Side-chain preferences of a minibinder for a Pseudomonas monooxygenase

A surface made of β-strands beside a helix presents a binder with a mixed chemical problem: nonpolar side chains must be covered, while polar backbone groups need partners to replace the water they lose. Such a site on an antibiotic biosynthesis monooxygenase from Pseudomonas was the target for a ranked series of variants of a 72-residue minibinder. All structures and changes in binding were computed, and none was measured.

Target sequence: MMTETSDSSGSTVVTEAVSIIEVQLQNEASLSCASRLSSLATTLRASPGCITYQALRSQTKRALWILAGFWESRQAMERHFGHPALSELISLLGPDSVNKVSASAFTPSGR

Starting binder sequence: ENEEIILRIVDQEEPTPDAFYALQRLVLRELRDHPGSSGRRRRFLRRILRQLREKAAAVRRFGREAVRARFQ

Computed backbone of the complex, before any changes:
Amino acid sequence: MMTETSDSSGSTVVTEAVSIIEVQLQNEASLSCASRLSSLATTLRASPGCITYQALRSQTKRALWILAGFWESRQAMERHFGHPALSELISLLGPDSVNKVSASAFTPSGR
Amino acid sequence: ENEEIILRIVDQEEPTPDAFYALQRLVLRELRDHPGSSGRRRRFLRRILRQLREKAAAVRRFGREAVRARFQ
């Protein structure tokens, strides 16, 4: 069951695309990285067509953060990968702070 | 809880490699735009770029299973 996250007034926005960015940190105690990832999610949430955007800490893998975006359209999701704020993600990357980064995108079935 | 929502979406939607391509472009831009970066940082970013290329190829070949392995 998909969680409603948009507003409480009875309007419903349907998720048409999901973006997932994984950031594997070297150390769980890197508060600077966690804070920066949370700030990035807040900034990206303002992107046109964004239903919600969250920075989540994995409960199953140590020091793994997930940036999950829920989008009104595939185009909105694709456009956000060009958002200047994502430079902050790249600036976090370093051998002393981040082990690896990956990303996935999901849309309704269709070729 | 939120992880459960994400896993449900992964199970029900077709994955695409486009996000890996987007991250590759950002890493390439960083390498190009900051040529004064240390050799250590540049080698690290090239390693990340290689990883992103390998994952995109894996998602293209194996699809959903490659994505699920990353969340476990």

Each variant was made from, and compared with, the current lead, meaning the best design up to that point.

With p.Glu13Phe, the binder was predicted to bind the target more readily, and this variant became the current lead. In the loop before the binder's short strand, glutamate had rested against target Phe106 and Thr107. Phenylalanine kept both and also reached target Thr15 and Pro108, while binder Glu14 gained a backbone hydrogen bond with target Thr107. The ring's broad nonpolar face and the extended strand pairing probably outweighed the contacts that binder Phe20 and Arg70 lost with target Ser102.

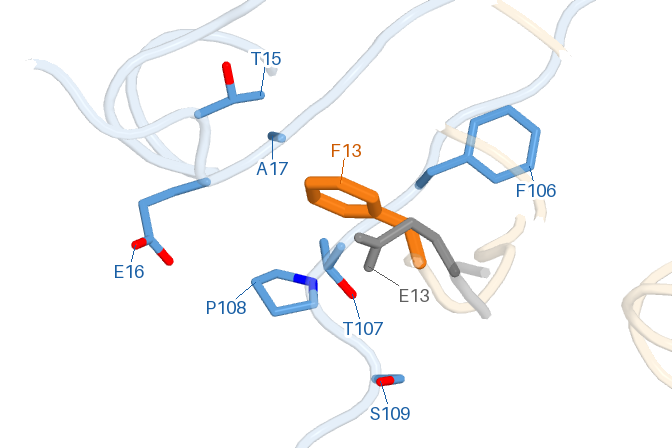
The p.Glu13Phe edit beside target Thr15, Phe106, Thr107 and Pro108, with the old side chain in gray, the new one in orange and target residues in blue. Dashes in these pictures mark polar contacts in a single prediction; the text goes by what most predictions agree on, which may be fewer bonds.

Introducing p.Phe20Tyr left predicted binding about the same, and the edit was not retained. In the current lead, this ring on the binder's second helix only grazed target Ala103. Tyrosine did likewise, and its hydroxyl found no partner on the target.

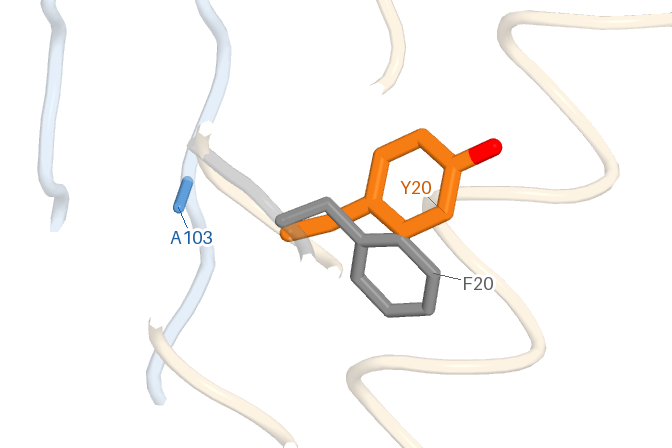
The p.Phe20Tyr edit beside target Ala103.

When the binder was modified through p.Val67Met, its computed affinity held steady, so valine stayed. From the fourth helix, valine had leaned on target Phe106. The longer methionine also reached target Ser104, a gain perhaps offset by the cost of ordering a flexible side chain.

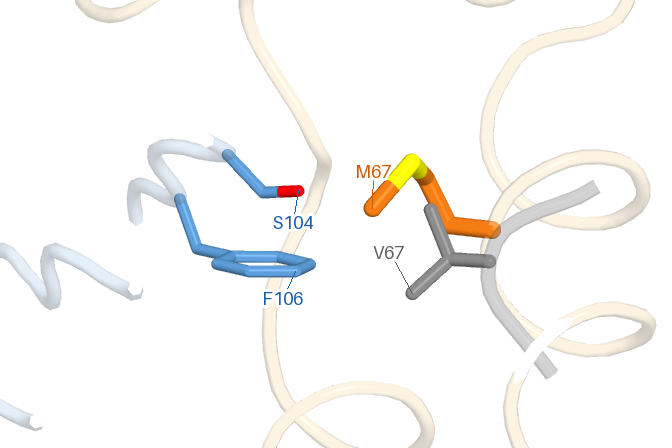
The p.Val67Met edit with target Ser104 and Phe106.

The p.Leu26Phe variant was predicted to bind less strongly than the current lead and was set aside. Leucine on the second helix had fitted against the target's helical Leu86 and Ile90. Phenylalanine additionally touched target Phe81, Gly82 and Ser87, but binder Ile48 parted from target Lys100. The larger ring may have crowded the site and disturbed the seating of the neighbouring binder helix.

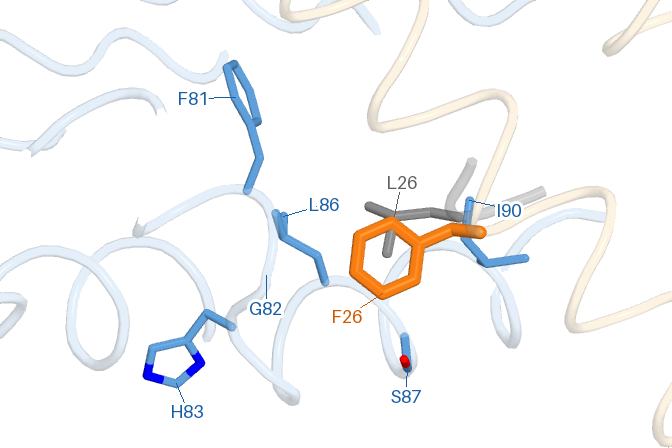
The p.Leu26Phe edit among target Phe81, Gly82, Leu86, Ser87 and Ile90.

Carrying p.Glu3Thr, the binder was expected to bind as before, and the current lead stood. Glutamate on the first helix had hydrogen-bonded to target Ser58 and the backbone of Gln59, whereas threonine merely brushed target Thr60. A new backbone hydrogen bond between binder Gln12 and target Ser109 may have compensated, or the original bonds may have contributed little.

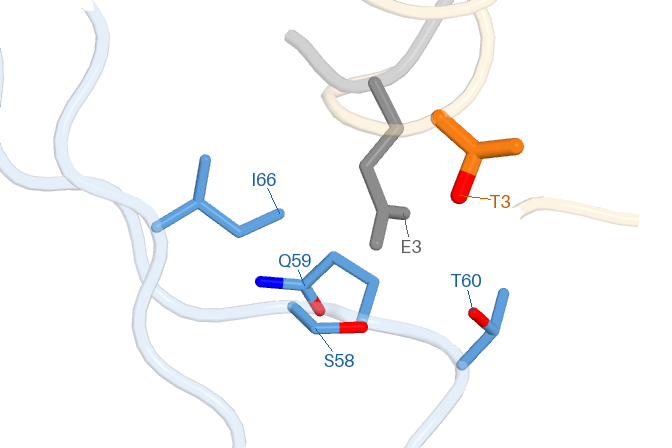
The p.Glu3Thr edit near target Ser58, Gln59 and Thr60.

Introducing p.Glu30Ser left modelled binding essentially intact, and glutamate was kept. It had stretched from the second helix to target Ile90 and Ser91, while the shorter serine scarcely reached Ile90. Binder Ile6 also lost touch with target Ile20, so these contacts appeared dispensable.

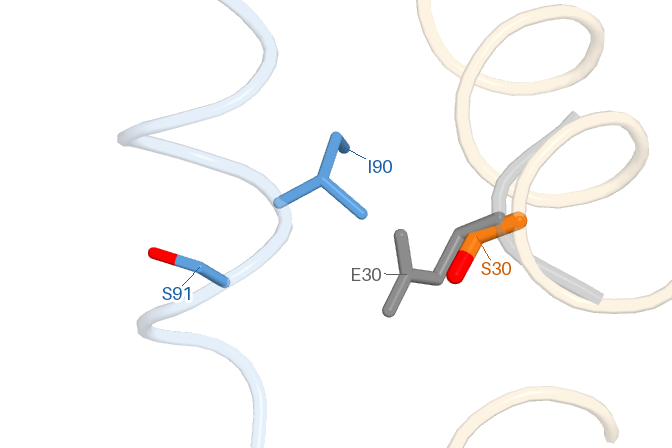
The p.Glu30Ser edit with target Ile90 and Ser91.

Through p.Ala19Leu, the binder's predicted affinity rose, and the edit joined Phe13 in the current lead. Alanine, early in the second helix, had faced target Phe81 and the strand from Ala103 to Ala105. Leucine gave up Ala105 but extended to Ser19 and Ile21 on another target strand, plausibly filling space that a methyl group left empty. Elsewhere, binder Leu52 met target Val101 and binder Arg70 regained its bond to target Ser102, although binder Leu23 and Ile48 lost contact with target Ala103 and Lys100, respectively.

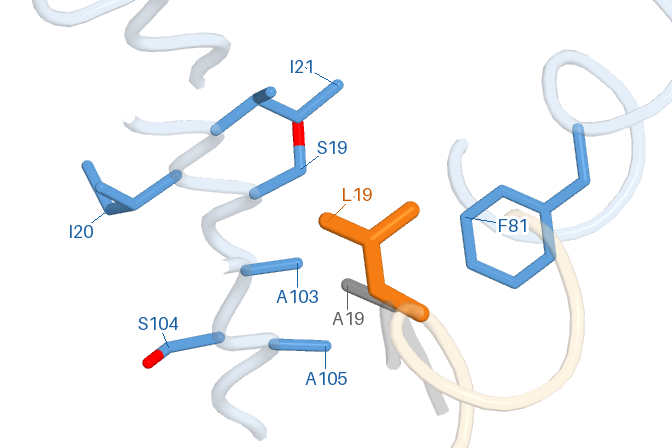
The p.Ala19Leu edit among target Ser19, Ile21, Phe81 and Ala103 to Ala105.

The p.Glu3His variant was computed to bind about as strongly as the current lead and was not adopted. Histidine gave up glutamate's hydrogen bond to target Ser58 and only skimmed Thr60, while binder Leu52 separated from target Val101. As with threonine, the bond to this target loop seemed to matter little, perhaps because water could replace it.

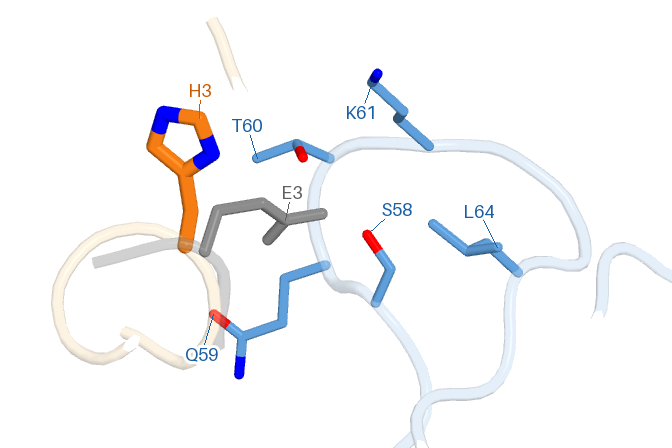
The p.Glu3His edit near target Ser58, Gln59 and Thr60.

With p.Glu3Asp, the binder was again predicted to bind as before, so glutamate remained. Aspartate held the same charge on a shorter side chain and hydrogen-bonded to target Ser58 and Thr60. Adding a polar contact here thus had no more evident effect than removing one.

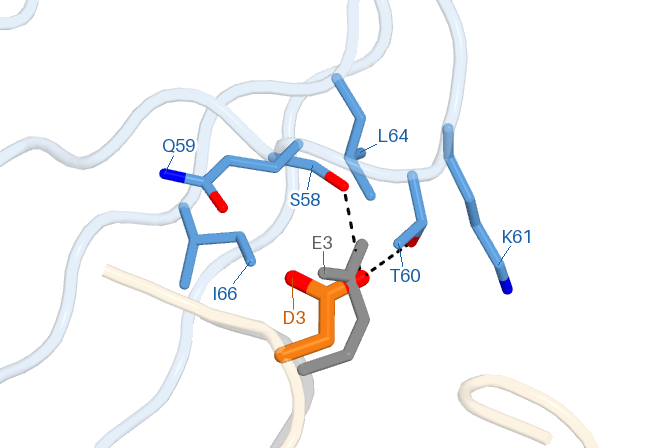
The p.Glu3Asp edit beside target Ser58 to Lys61.

Introducing p.Phe71His made no clear difference to predicted binding, and the edit was dropped. Near the binder's C-terminus, phenylalanine had lain against target Glu22. Histidine preserved that contact and added a hydrogen bond to Glu22, while binder Leu23 returned to target Ala103. The new bond may only have repaid the cost of removing water from the polar groups.

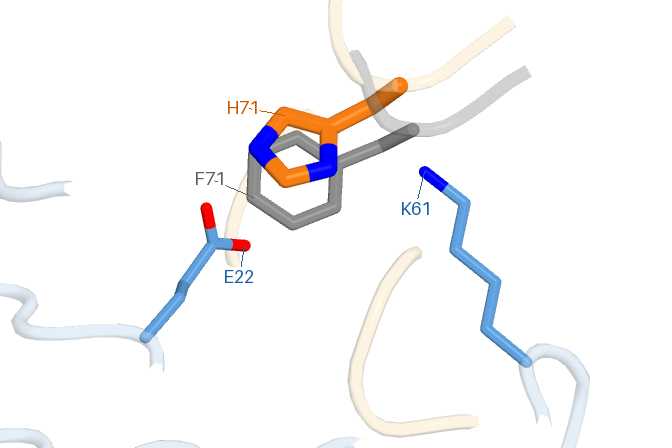
The p.Phe71His edit with target Glu22 and Lys61.

When the binder was modified through p.Phe13Val, its computed affinity fell sharply, and phenylalanine was retained. The ring had spanned target Thr15, Glu16, Phe106, Thr107 and Pro108. The valine variant could not be placed reliably on the target, so its contacts were unknown. Since glutamate had supported a complex, valine's short, β-branched shape may have mattered beyond the loss of the ring.

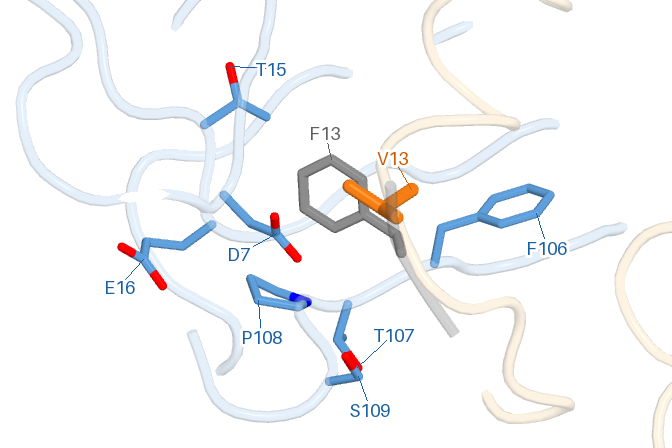
The p.Phe13Val edit with target Thr15, Glu16 and Phe106 to Pro108.

The p.Phe20Ala variant was predicted to bind far more strongly than the current lead and replaced it. Phenylalanine had by then been resting on target Ser102 and Ala103, and alanine kept only Ala103. Binder Ile6, Val10 and Leu19 gained contact with target Leu56, Val18 and Ala105, respectively, while binder Ile6, Ile9 and Arg70 lost theirs with target Ile66, Val18 and Ser102. As tyrosine had behaved like phenylalanine, one inference was that either ring was too bulky here, and that a methyl group let the binder settle better against the strands.

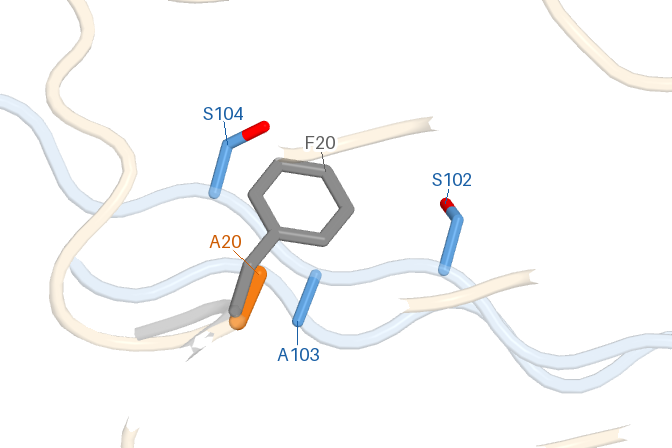
The p.Phe20Ala edit beside target Ser102, Ala103 and Ser104.

Bearing p.Leu19Pro, the binder was expected to bind much less readily, and the edit was discarded. Proline still met target Phe81 and Ala103 to Ala105 but no longer reached Ser19 or Ile21, and the first helix's contacts rearranged. Like alanine, it seemed too short for this site, and its ring may also have constrained the binder's backbone.

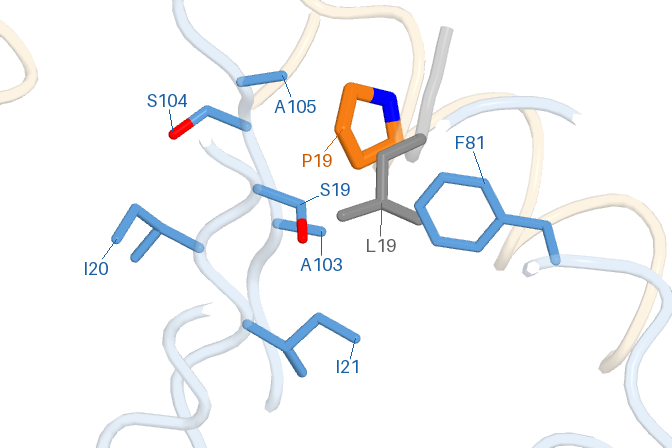
The p.Leu19Pro edit among target Ser19, Ile21, Phe81 and Ala103 to Ala105.

Introducing p.Gln51Ile greatly lowered predicted binding, so glutamine stayed. From the third helix, it had lain along target Lys100 and hydrogen-bonded to the backbone of Asn99 and Val101. No dependable model of the variant complex emerged. An isoleucine side chain cannot form such bonds, which suggested that this stretch of target backbone needed a polar partner.

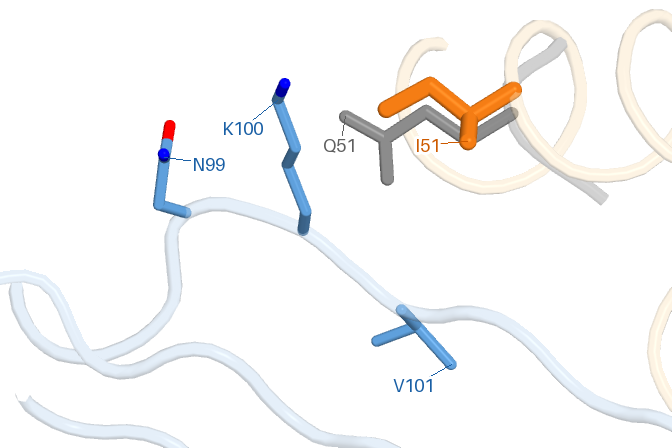
The p.Gln51Ile variant laid onto the earlier design's pose, with target Asn99, Lys100 and Val101.

Through p.Val27Pro, the binder's modelled affinity fell, and the current lead was unchanged. Both residues touched target Ile90, but binder Glu30 lost its contacts with target Ile90 and Ser91, and binder Leu23 left target Ala103. Lacking a backbone amide hydrogen, proline probably distorted the second helix. New contacts from binder Leu26 to target Ser87 and from binder Arg41 to the target's Ile90 backbone apparently did not compensate.

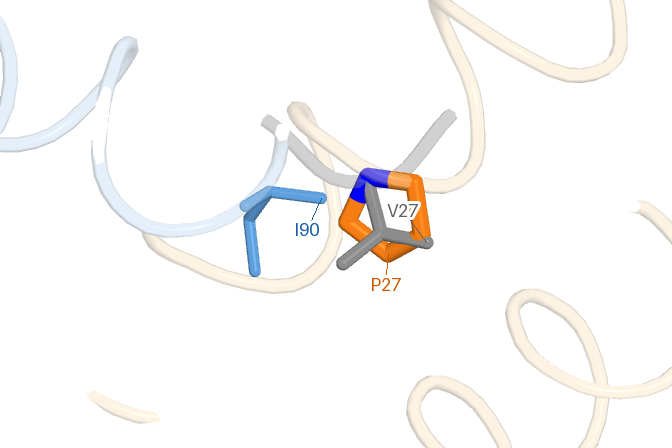
The p.Val27Pro edit beside target Ile90.

The p.Arg41Tyr variant was predicted to bind about as strongly as the current lead and was not carried forward. Arginine on the third helix had hydrogen-bonded to the backbone of target Ser91 and Leu93, whereas tyrosine made only glancing contact with target Ile90, Leu93 and Pro95. Binder Arg64 also lost its bond to target Ser109. The contacts did not explain why these losses were tolerated.

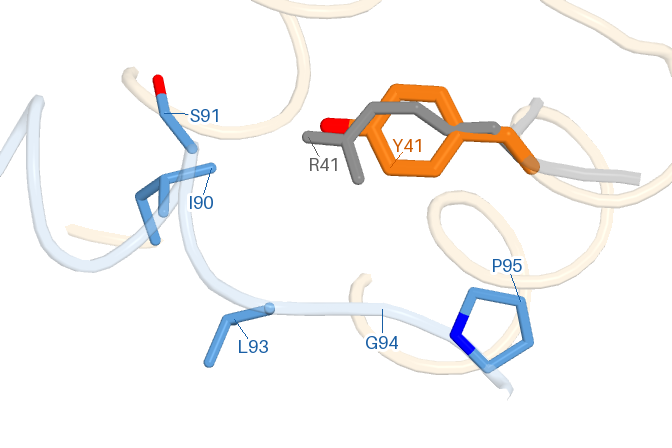
The p.Arg41Tyr edit near target Ile90, Ser91, Leu93 and Pro95.

The best design overall was p.Glu13Phe + p.Ala19Leu + p.Phe20Ala. It ranked far above the start in predicted binding, and its interface was modelled with confidence.

Final binder sequence: ENEEIILRIVDQFEPTPDLAYALQRLVLRELRDHPGSSGRRRRFLRRILRQLREKAAAVRRFGREAVRARFQ

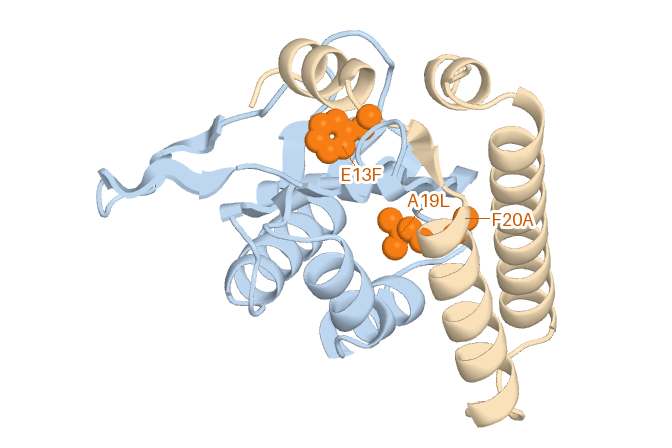
The whole final complex, with the target in pale blue, the binder in pale orange and the side chains that differ from the start as orange spheres.

Taken together, the predictions favored a binder with an aromatic ring at position 13 against target Phe106 to Pro108, a leucine at 19 reaching target Ser19 and Ile21, and a small residue at 20 opposite target Ala103. They also favored a hydrogen-bonding glutamine at 51 beside the target's backbone, and leucine over phenylalanine at 26. Binder positions 3, 30, 41, 67 and 71 tolerated the alternatives tried without benefiting from them. The choices to avoid, on these predictions, were valine at 13, aromatic bulk at 20 or 26, isoleucine at 51, and proline at 19 or 27 in the second helix.